# Antibody variants against a DUF4286 family protein

The starting design is an antibody Fv, made of paired heavy-chain and light-chain variable domains: VH: EVQLVQSGAEVKKPGSSVKVSCKASGYTFSDYVISWVRQAPGQGLEWMGEINSLYDTEYYAQKFQGRVTITADESTSTAYMELSSLRSEDTAVYYCARAPLFSSFVLDYWGQGTLVTVSS VL: NFMLTQPHSVSESPGKTVTISCTRSSGKIKDRDVQWYQQRPGSAPTTVIYRDSDRPSGVPDRFSGSIDSSSNSASLTISGLKTEDEADYYCQSLDVGSPDLVFGGGTKLTVL

Its target is a DUF4286 family protein: MIIYNETYVVEASAEAEWLQWMRQEHIPAAMATGYFNSHKILEVVDSPNEGVTYCIQYLTDDMTKYYLFRDRHVHHLHTRHHQQFENRYVLFNSIMKTLN

Here is the predicted structure of the unmutated complex.
Amino acid sequence: MIIYNETYVVEASAEAEWLQWMRQEHIPAAMATGYFNSHKILEVVDSPNEGVTYCIQYLTDDMTKYYLFRDRHVHHLHTRHHQQFENRYVLFNSIMKTLN
Amino acid sequence: EVQLVQSGAEVKKPGSSVKVSCKASGYTFSDYVISWVRQAPGQGLEWMGEINSLYDTEYYAQKFQGRVTITADESTSTAYMELSSLRSEDTAVYYCARAPLFSSFVLDYWGQGTLVTVSS
Amino acid sequence: NFMLTQPHSVSESPGKTVTISCTRSSGKIKDRDVQWYQQRPGSAPTTVIYRDSDRPSGVPDRFSGSIDSSSNSASLTISGLKTEDEADYYCQSLDVGSPDLVFGGGTKLTVL
Repeated sequence: MIIYNETYVVEASAEAEWLQWMRQEHIPAAMATGYFNSHKILEVVDSPNEGVTYCIQYLTDDMTKYYLFRDRHVHHLHTRHHQQFENRYVLFNSIMKTLN
Repeated sequence: EVQLVQSGAEVKKPGSSVKVSCKASGYTFSDYVISWVRQAPGQGLEWMGEINSLYDTEYYAQKFQGRVTITADESTSTAYMELSSLRSEDTAVYYCARAPLFSSFVLDYWGQGTLVTVSS
Repeated sequence: NFMLTQPHSVSESPGKTVTISCTRSSGKIKDRDVQWYQQRPGSAPTTVIYRDSDRPSGVPDRFSGSIDSSSNSASLTISGLKTEDEADYYCQSLDVGSPDLVFGGGTKLTVL
């Protein structure tokens, strides 16, 4: 199983607005691409970061589906998110494979 | 300054294959995807597939899966499209077009087109 | 599969404004960027709008693109119409769950 992980460090004052946008707009748009089977929303507890930290993990069974998502959709999704939350977040990405 | 220059027109018989070339200049070849689009006489545009030379990956439109092969040679900055088992309905102008790597759906520069005529 | 439906033809006088529609049959048009291409007779297409509303360098600002989520459609608007704008216009967007770039059927613009 392939996991596309996006880690967001969000300014605390923007947290509630950010979560609502992610649930109502961003994550549905990513899932509607059809490349992911499921997703998880994770809060990182006991984080040393200023602000609040979340992971959004998208699961697919095929590395090629991740490449299509990245090449076709990531720029659009990240641009829309940036327009909404400019200067109130930092984003890190990783692509992971389950070993079990 | 960006240019995509395609090989010349071809006349082919049914059942044969054609290979069209697209030589790119004026930019870093691996920073962009090359797509192939065809247009039958008097008809609209039809996407055939693409090659991403940075990751060495190809994607083909379902209609052409099994008949089209798209390749690239980074050392010559040239992409190729080969279409096999030609039929008369494959008569068209074949275009190559460039797309930015992370917006690979935007065809920002187009080649001049290559007319392929398939006659029985 | 989905379709991008355009009118077959539109016509308008020089100096006027024309709008060409592009309606998506399935999936949300706001979630897949729309491109517009101009093709003059005998020539390769050129890009006039990308990512719904952005213009490439050298494209006049009388060309504009927009999205209407309620009708699931995109529009190309050409104001101050000139005779050199007479061409075929194609919209293009992404399929759902496949790598396919999908073009509309094209619209022939006649400038009378």

All structures and binding outcomes here are computed predictions, and none comes from an experiment. Residues are numbered sequentially along each chain.

The Fv sits on a mostly helical surface. Its heavy-chain loops CDR-H2 and CDR-H3 cover the target from Leu68 to Arg72. Light-chain CDR-L1 forms salt bridges with target Glu25 and Arg80, CDR-L2 meets target His75, and CDR-L3 reaches target Thr33, Tyr35 and Arg72. Each variant is made from and compared with the reference, meaning the best design so far.

1. Heavy-chain S103D + light-chain D95A. Ser103 in CDR-H3 only grazes target Asp71 and His75, and Asp95 in CDR-L3 has no lasting target contact. The pair is predicted to improve binding and becomes the reference. Asp103 hydrogen-bonds to target His75 and rests against it, while Ala95 makes no steady contact. A carboxylate suits a histidine that can donate a hydrogen bond, which may explain the gain, but neither mutation is tested alone.

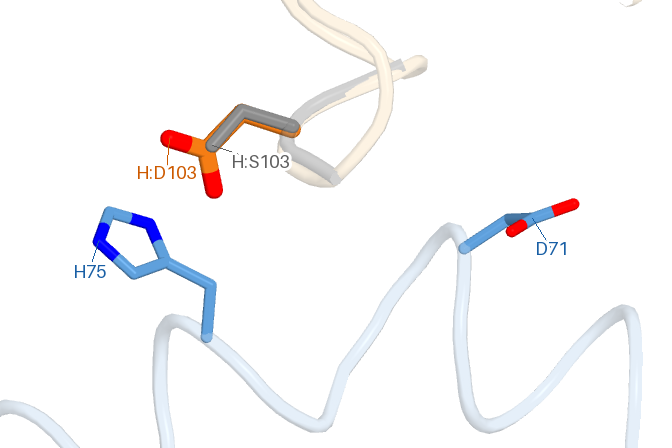
Heavy-chain S103D beside target Asp71 and His75, with the old side chain gray, the new one orange and target residues blue. Only one of the repeated predictions is pictured each time, with dashes for its possible hydrogen bonds; a bond that most other predictions lack is treated as absent in the text.

2. Heavy-chain Y59L + S104R. Tyr59 in CDR-H2 lies against target Thr64 and Leu68. Ser104 in CDR-H3 hydrogen-bonds to the backbone of target Asp71 through both its backbone and its hydroxyl, and also bonds to target Arg72. Predicted affinity decreases sharply. The variant cannot be placed reliably on the target, so lost aromatic packing and crowding by arginine are only possible explanations.

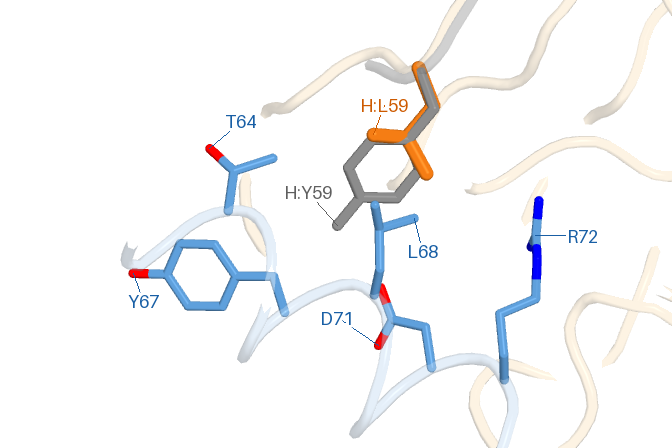
Heavy-chain Y59L, laid onto the reference pose, near target Thr64, Tyr67 and Leu68.

3. Heavy-chain Y55T. Tyr55 in CDR-H2 just brushes target Arg70. Predicted binding is essentially unchanged, and the reference keeps tyrosine. Thr55 makes a similarly faint contact, suggesting that the ring contributes little here.

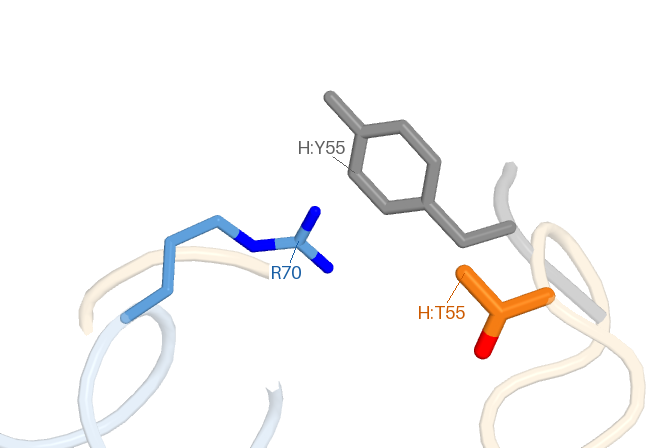
Heavy-chain Y55T next to target Arg70.

4. Light-chain P99I. Pro99 in CDR-L3 rests on target Leu68, and its backbone hydrogen-bonds to target Arg72. The variant comes out far behind in the prediction. No dependable pose emerges to show why. Proline restricts the backbone, so it may hold the loop in a shape that isoleucine does not maintain.

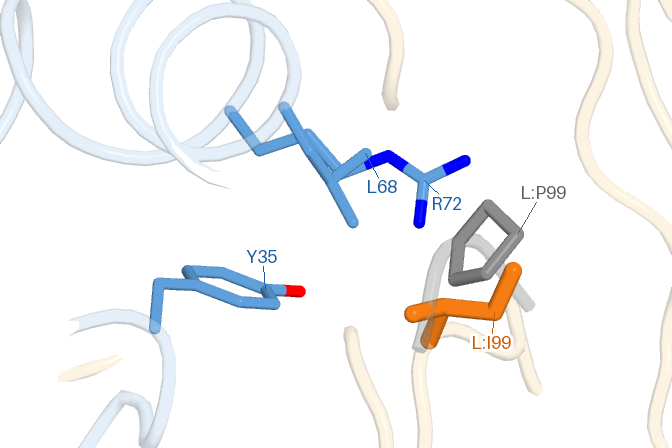
Light-chain P99I with target Tyr35, Leu68 and Arg72.

5. Heavy-chain F105W. Phe105 in CDR-H3 lies against target Arg72. The variant comes out about level in the prediction and is not carried forward. Trp105 covers the same arginine while nearby contacts shift. Heavy-chain Thr57 gains a hydrogen bond to target Asp71 and heavy-chain Tyr59 engages target Tyr67, but heavy-chain Phe102 and Asp103 lose packing and Ser104 loses its backbone-to-backbone bond. These changes plausibly cancel.

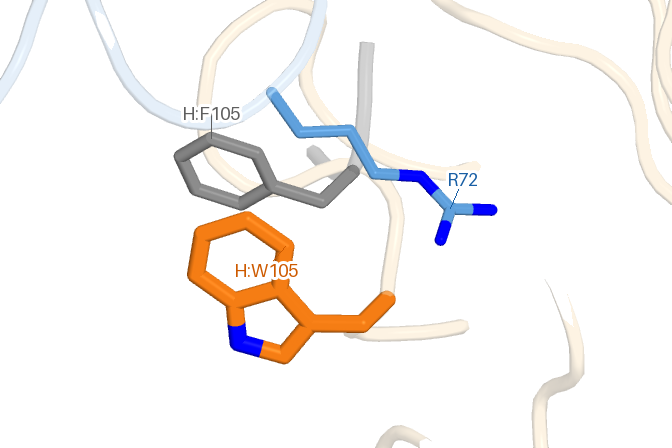
Heavy-chain F105W beside target Arg72.

6. Heavy-chain S104D. This replaces the serine that hydrogen-bonds to target Asp71 and Arg72. The mutation is predicted to impair binding. Asp104 forms a salt bridge with Arg72 but also presses against the negatively charged Asp71, and light-chain Asp31 loses its contact with target Ala29. Repulsion and the loss of serine's hydrogen bonds probably outweigh the new ion pair.

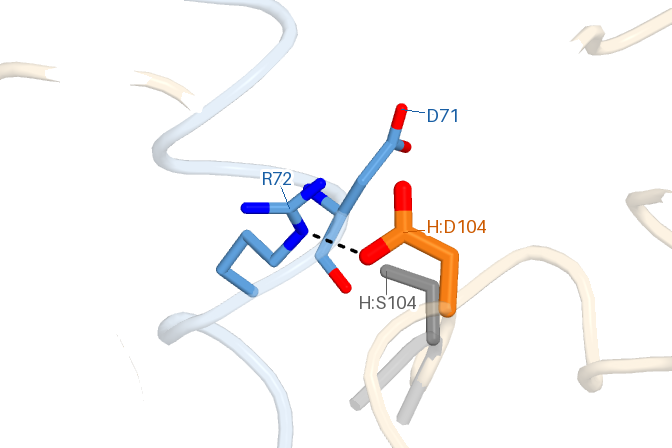
Heavy-chain S104D with target Asp71 and Arg72.

7. Light-chain P99Y. An aromatic residue takes the place of the proline that contacts target Leu68 and Arg72. Predicted affinity decreases greatly. As with isoleucine, the modelled complex is too uncertain to read contacts from. Tyrosine may be too bulky, and it also lacks proline's backbone constraint.

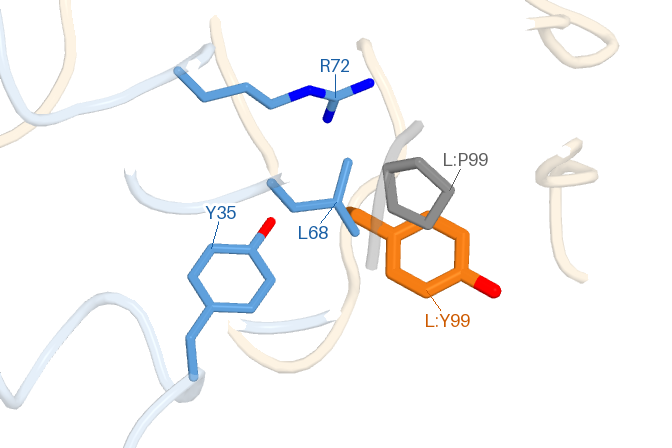
Light-chain P99Y near target Tyr35, Leu68 and Arg72.

8. Light-chain R51S. Arg51 in CDR-L2 leans on target His75. This variant comes out behind in the prediction. Ser51 has no stable contact with the target, most likely because it is too short to reach the histidine.

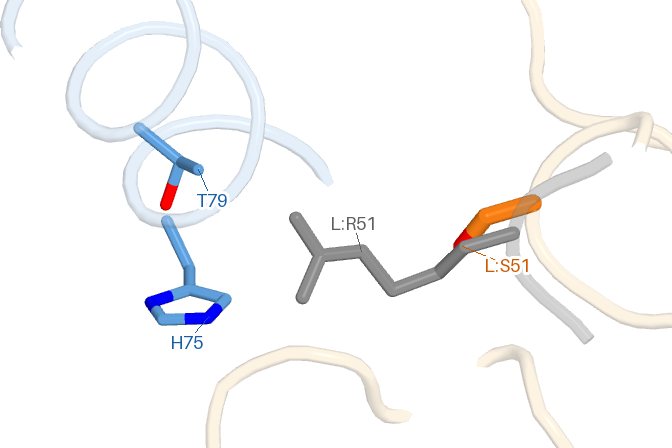
Light-chain R51S with target His75 and Thr79.

9. Heavy-chain S104E. Glutamate replaces the serine bonded to target Asp71 and Arg72. It is predicted to impair binding severely. Like aspartate, Glu104 pairs with Arg72 while bringing negative charge against Asp71. Its extra methylene may be harder still to fit into a site that seems to suit a small, neutral side chain.

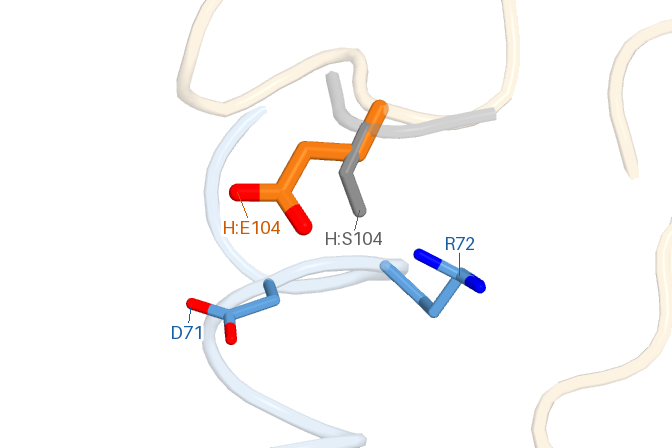
Heavy-chain S104E beside target Asp71 and Arg72.

10. Heavy-chain E50F. Glu50 in CDR-H2 forms a salt bridge with target Arg72. The prediction puts the variant far behind the reference. Its placement is unreliable, but phenylalanine cannot balance arginine's charge, so losing the salt bridge is a reasonable explanation.

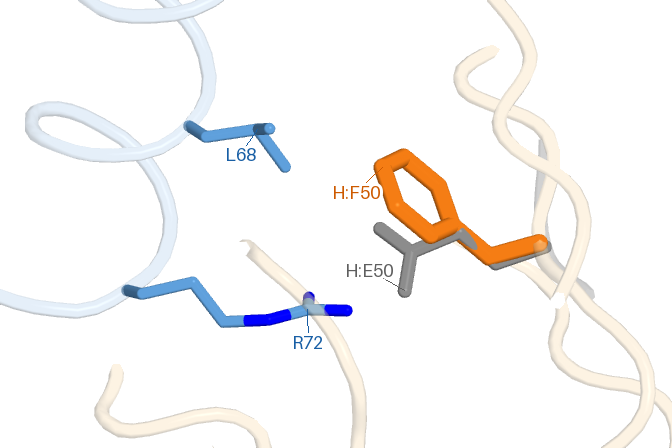
Heavy-chain E50F, laid onto the reference pose, with target Leu68 and Arg72.

11. Heavy-chain Y55F + light-chain G97R. Tyr55 skims target Arg70, and Gly97 in CDR-L3 shares a backbone-to-backbone hydrogen bond with target Thr33. Predicted affinity decreases. Phe55 settles against Arg70, whereas Arg97 loses the backbone bond and only grazes target Thr33, Gly34 and Tyr35. Glycine may permit a close approach that a long side chain prevents, although the effects of the two mutations are not separated.

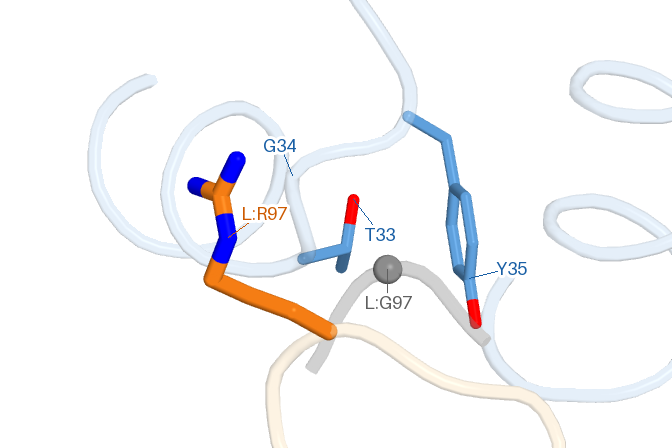
Light-chain G97R alongside target Thr33, Gly34 and Tyr35.

12. Light-chain P99M. A flexible side chain replaces the proline that meets target Leu68 and Arg72. The change is predicted to impair binding. Met99 keeps the backbone bond to Arg72 and touches target Tyr35, Lys65 and Leu68, while heavy-chain Tyr55 and Thr57 gain contacts around target Tyr67. However, light-chain Gly97 and heavy-chain Ser104 lose hydrogen bonds to the target backbone, and heavy-chain Asp103 loses its packing against target His75. Methionine seems easier to accommodate than isoleucine or tyrosine, yet removing proline may still unsettle the wider interface.

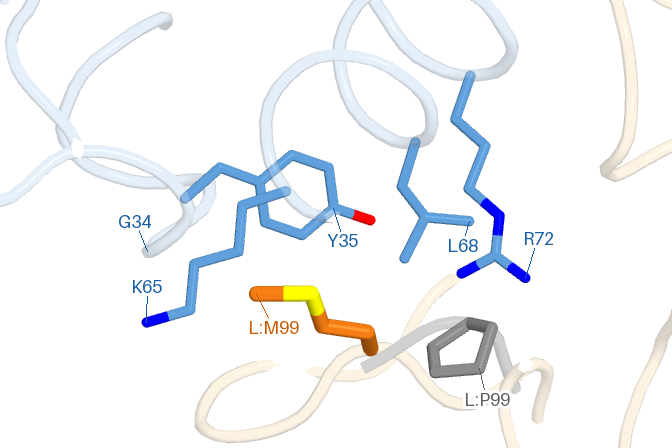
Light-chain P99M among target Tyr35, Lys65, Leu68 and Arg72.

13. Heavy-chain S104Y + light-chain G97Y. Both original residues hydrogen-bond to the target backbone, Ser104 at Asp71 and Gly97 at Thr33. Predicted affinity decreases steeply, and no trustworthy pose is found. Large rings could obstruct either close approach, but the loss cannot be assigned to one mutation.

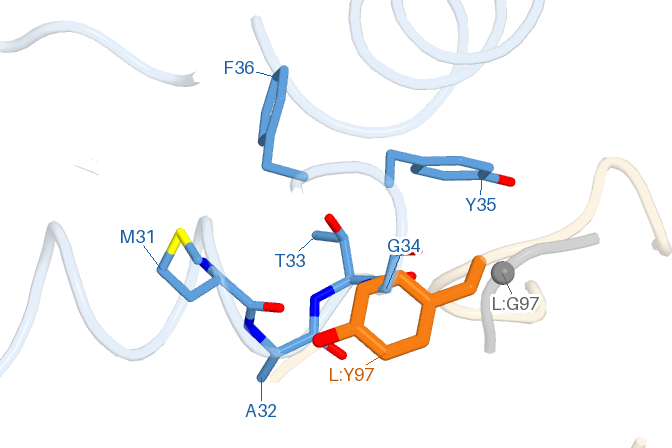
Light-chain G97Y, laid onto the reference pose, with target residues Met31 through Phe36.

14. Light-chain S98L. Ser98 in CDR-L3 hydrogen-bonds through its backbone to target Tyr35. The variant comes out ahead in the prediction and becomes the reference. Leu98 keeps that bond, which needs no serine hydroxyl, and light-chain Leu101 now lies against target Arg72. Because Leu98 adds no target contact itself, the benefit may come indirectly, through how the loop sits.

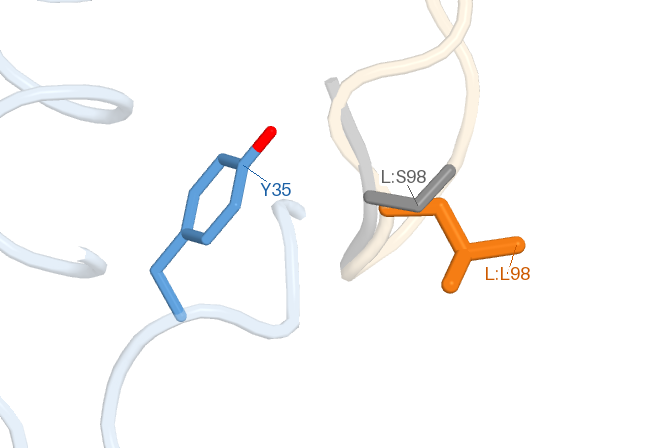
Light-chain S98L next to target Tyr35.

15. Light-chain R32F. Arg32 in CDR-L1 donates a hydrogen bond to the backbone of target Ala32. Predicted affinity increases greatly, and the mutation is kept. Phe32 gives up that bond and nestles against target Thr33 and His73. Burying a ring between threonine and histidine is probably worth more than a hydrogen bond from a flexible, charged side chain that competes with water.

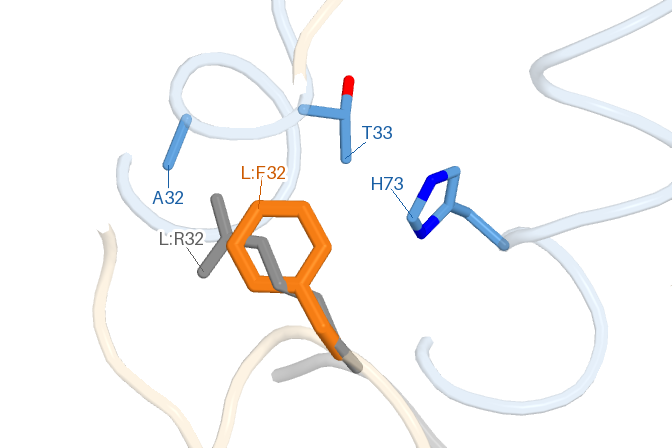
Light-chain R32F with target Ala32, Thr33 and His73.

The best design overall carries heavy-chain S103D and light-chain R32F + D95A + S98L. Its interface is modelled with confidence, and it comes out far ahead of the starting design in the prediction.

Final sequence: VH: EVQLVQSGAEVKKPGSSVKVSCKASGYTFSDYVISWVRQAPGQGLEWMGEINSLYDTEYYAQKFQGRVTITADESTSTAYMELSSLRSEDTAVYYCARAPLFDSFVLDYWGQGTLVTVSS VL: NFMLTQPHSVSESPGKTVTISCTRSSGKIKDFDVQWYQQRPGSAPTTVIYRDSDRPSGVPDRFSGSIDSSSNSASLTISGLKTEDEADYYCQSLAVGLPDLVFGGGTKLTVL

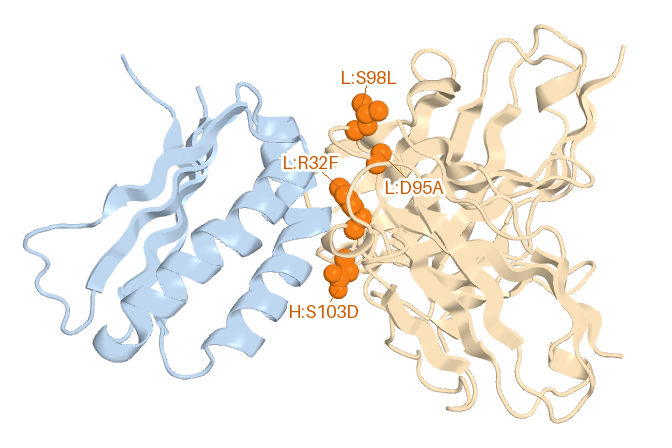
The whole final complex, with the target pale blue, the binder pale orange and side chains that differ from the start as orange spheres.

The predictions favor a binder that surrounds target Arg72. On the heavy chain, that means an acid at position 50, a small neutral serine at 104 that also bonds to the backbone of target Asp71, and an aromatic ring at 105. Light-chain Leu94, Pro99 and Leu101 complete the enclosure. Elsewhere on the light chain, the predictions favor phenylalanine at 32 against target Thr33 and His73, leucine at 98, and the long reach of Arg51 toward target His75. Heavy-chain Asp103 and Tyr59 and light-chain Ala95 and Gly97 also appear suitable, though the evidence comes only from paired mutations. Heavy-chain position 55 tolerates a smaller residue.

The changes predicted to weaken binding, and so the ones to avoid, are acidic or bulky side chains at heavy-chain 104, a hydrophobic ring in place of heavy-chain Glu50, shortening light-chain Arg51 and replacing light-chain Pro99. A new salt bridge or extra packing does not appear to pay here when it displaces hydrogen bonds to the target backbone.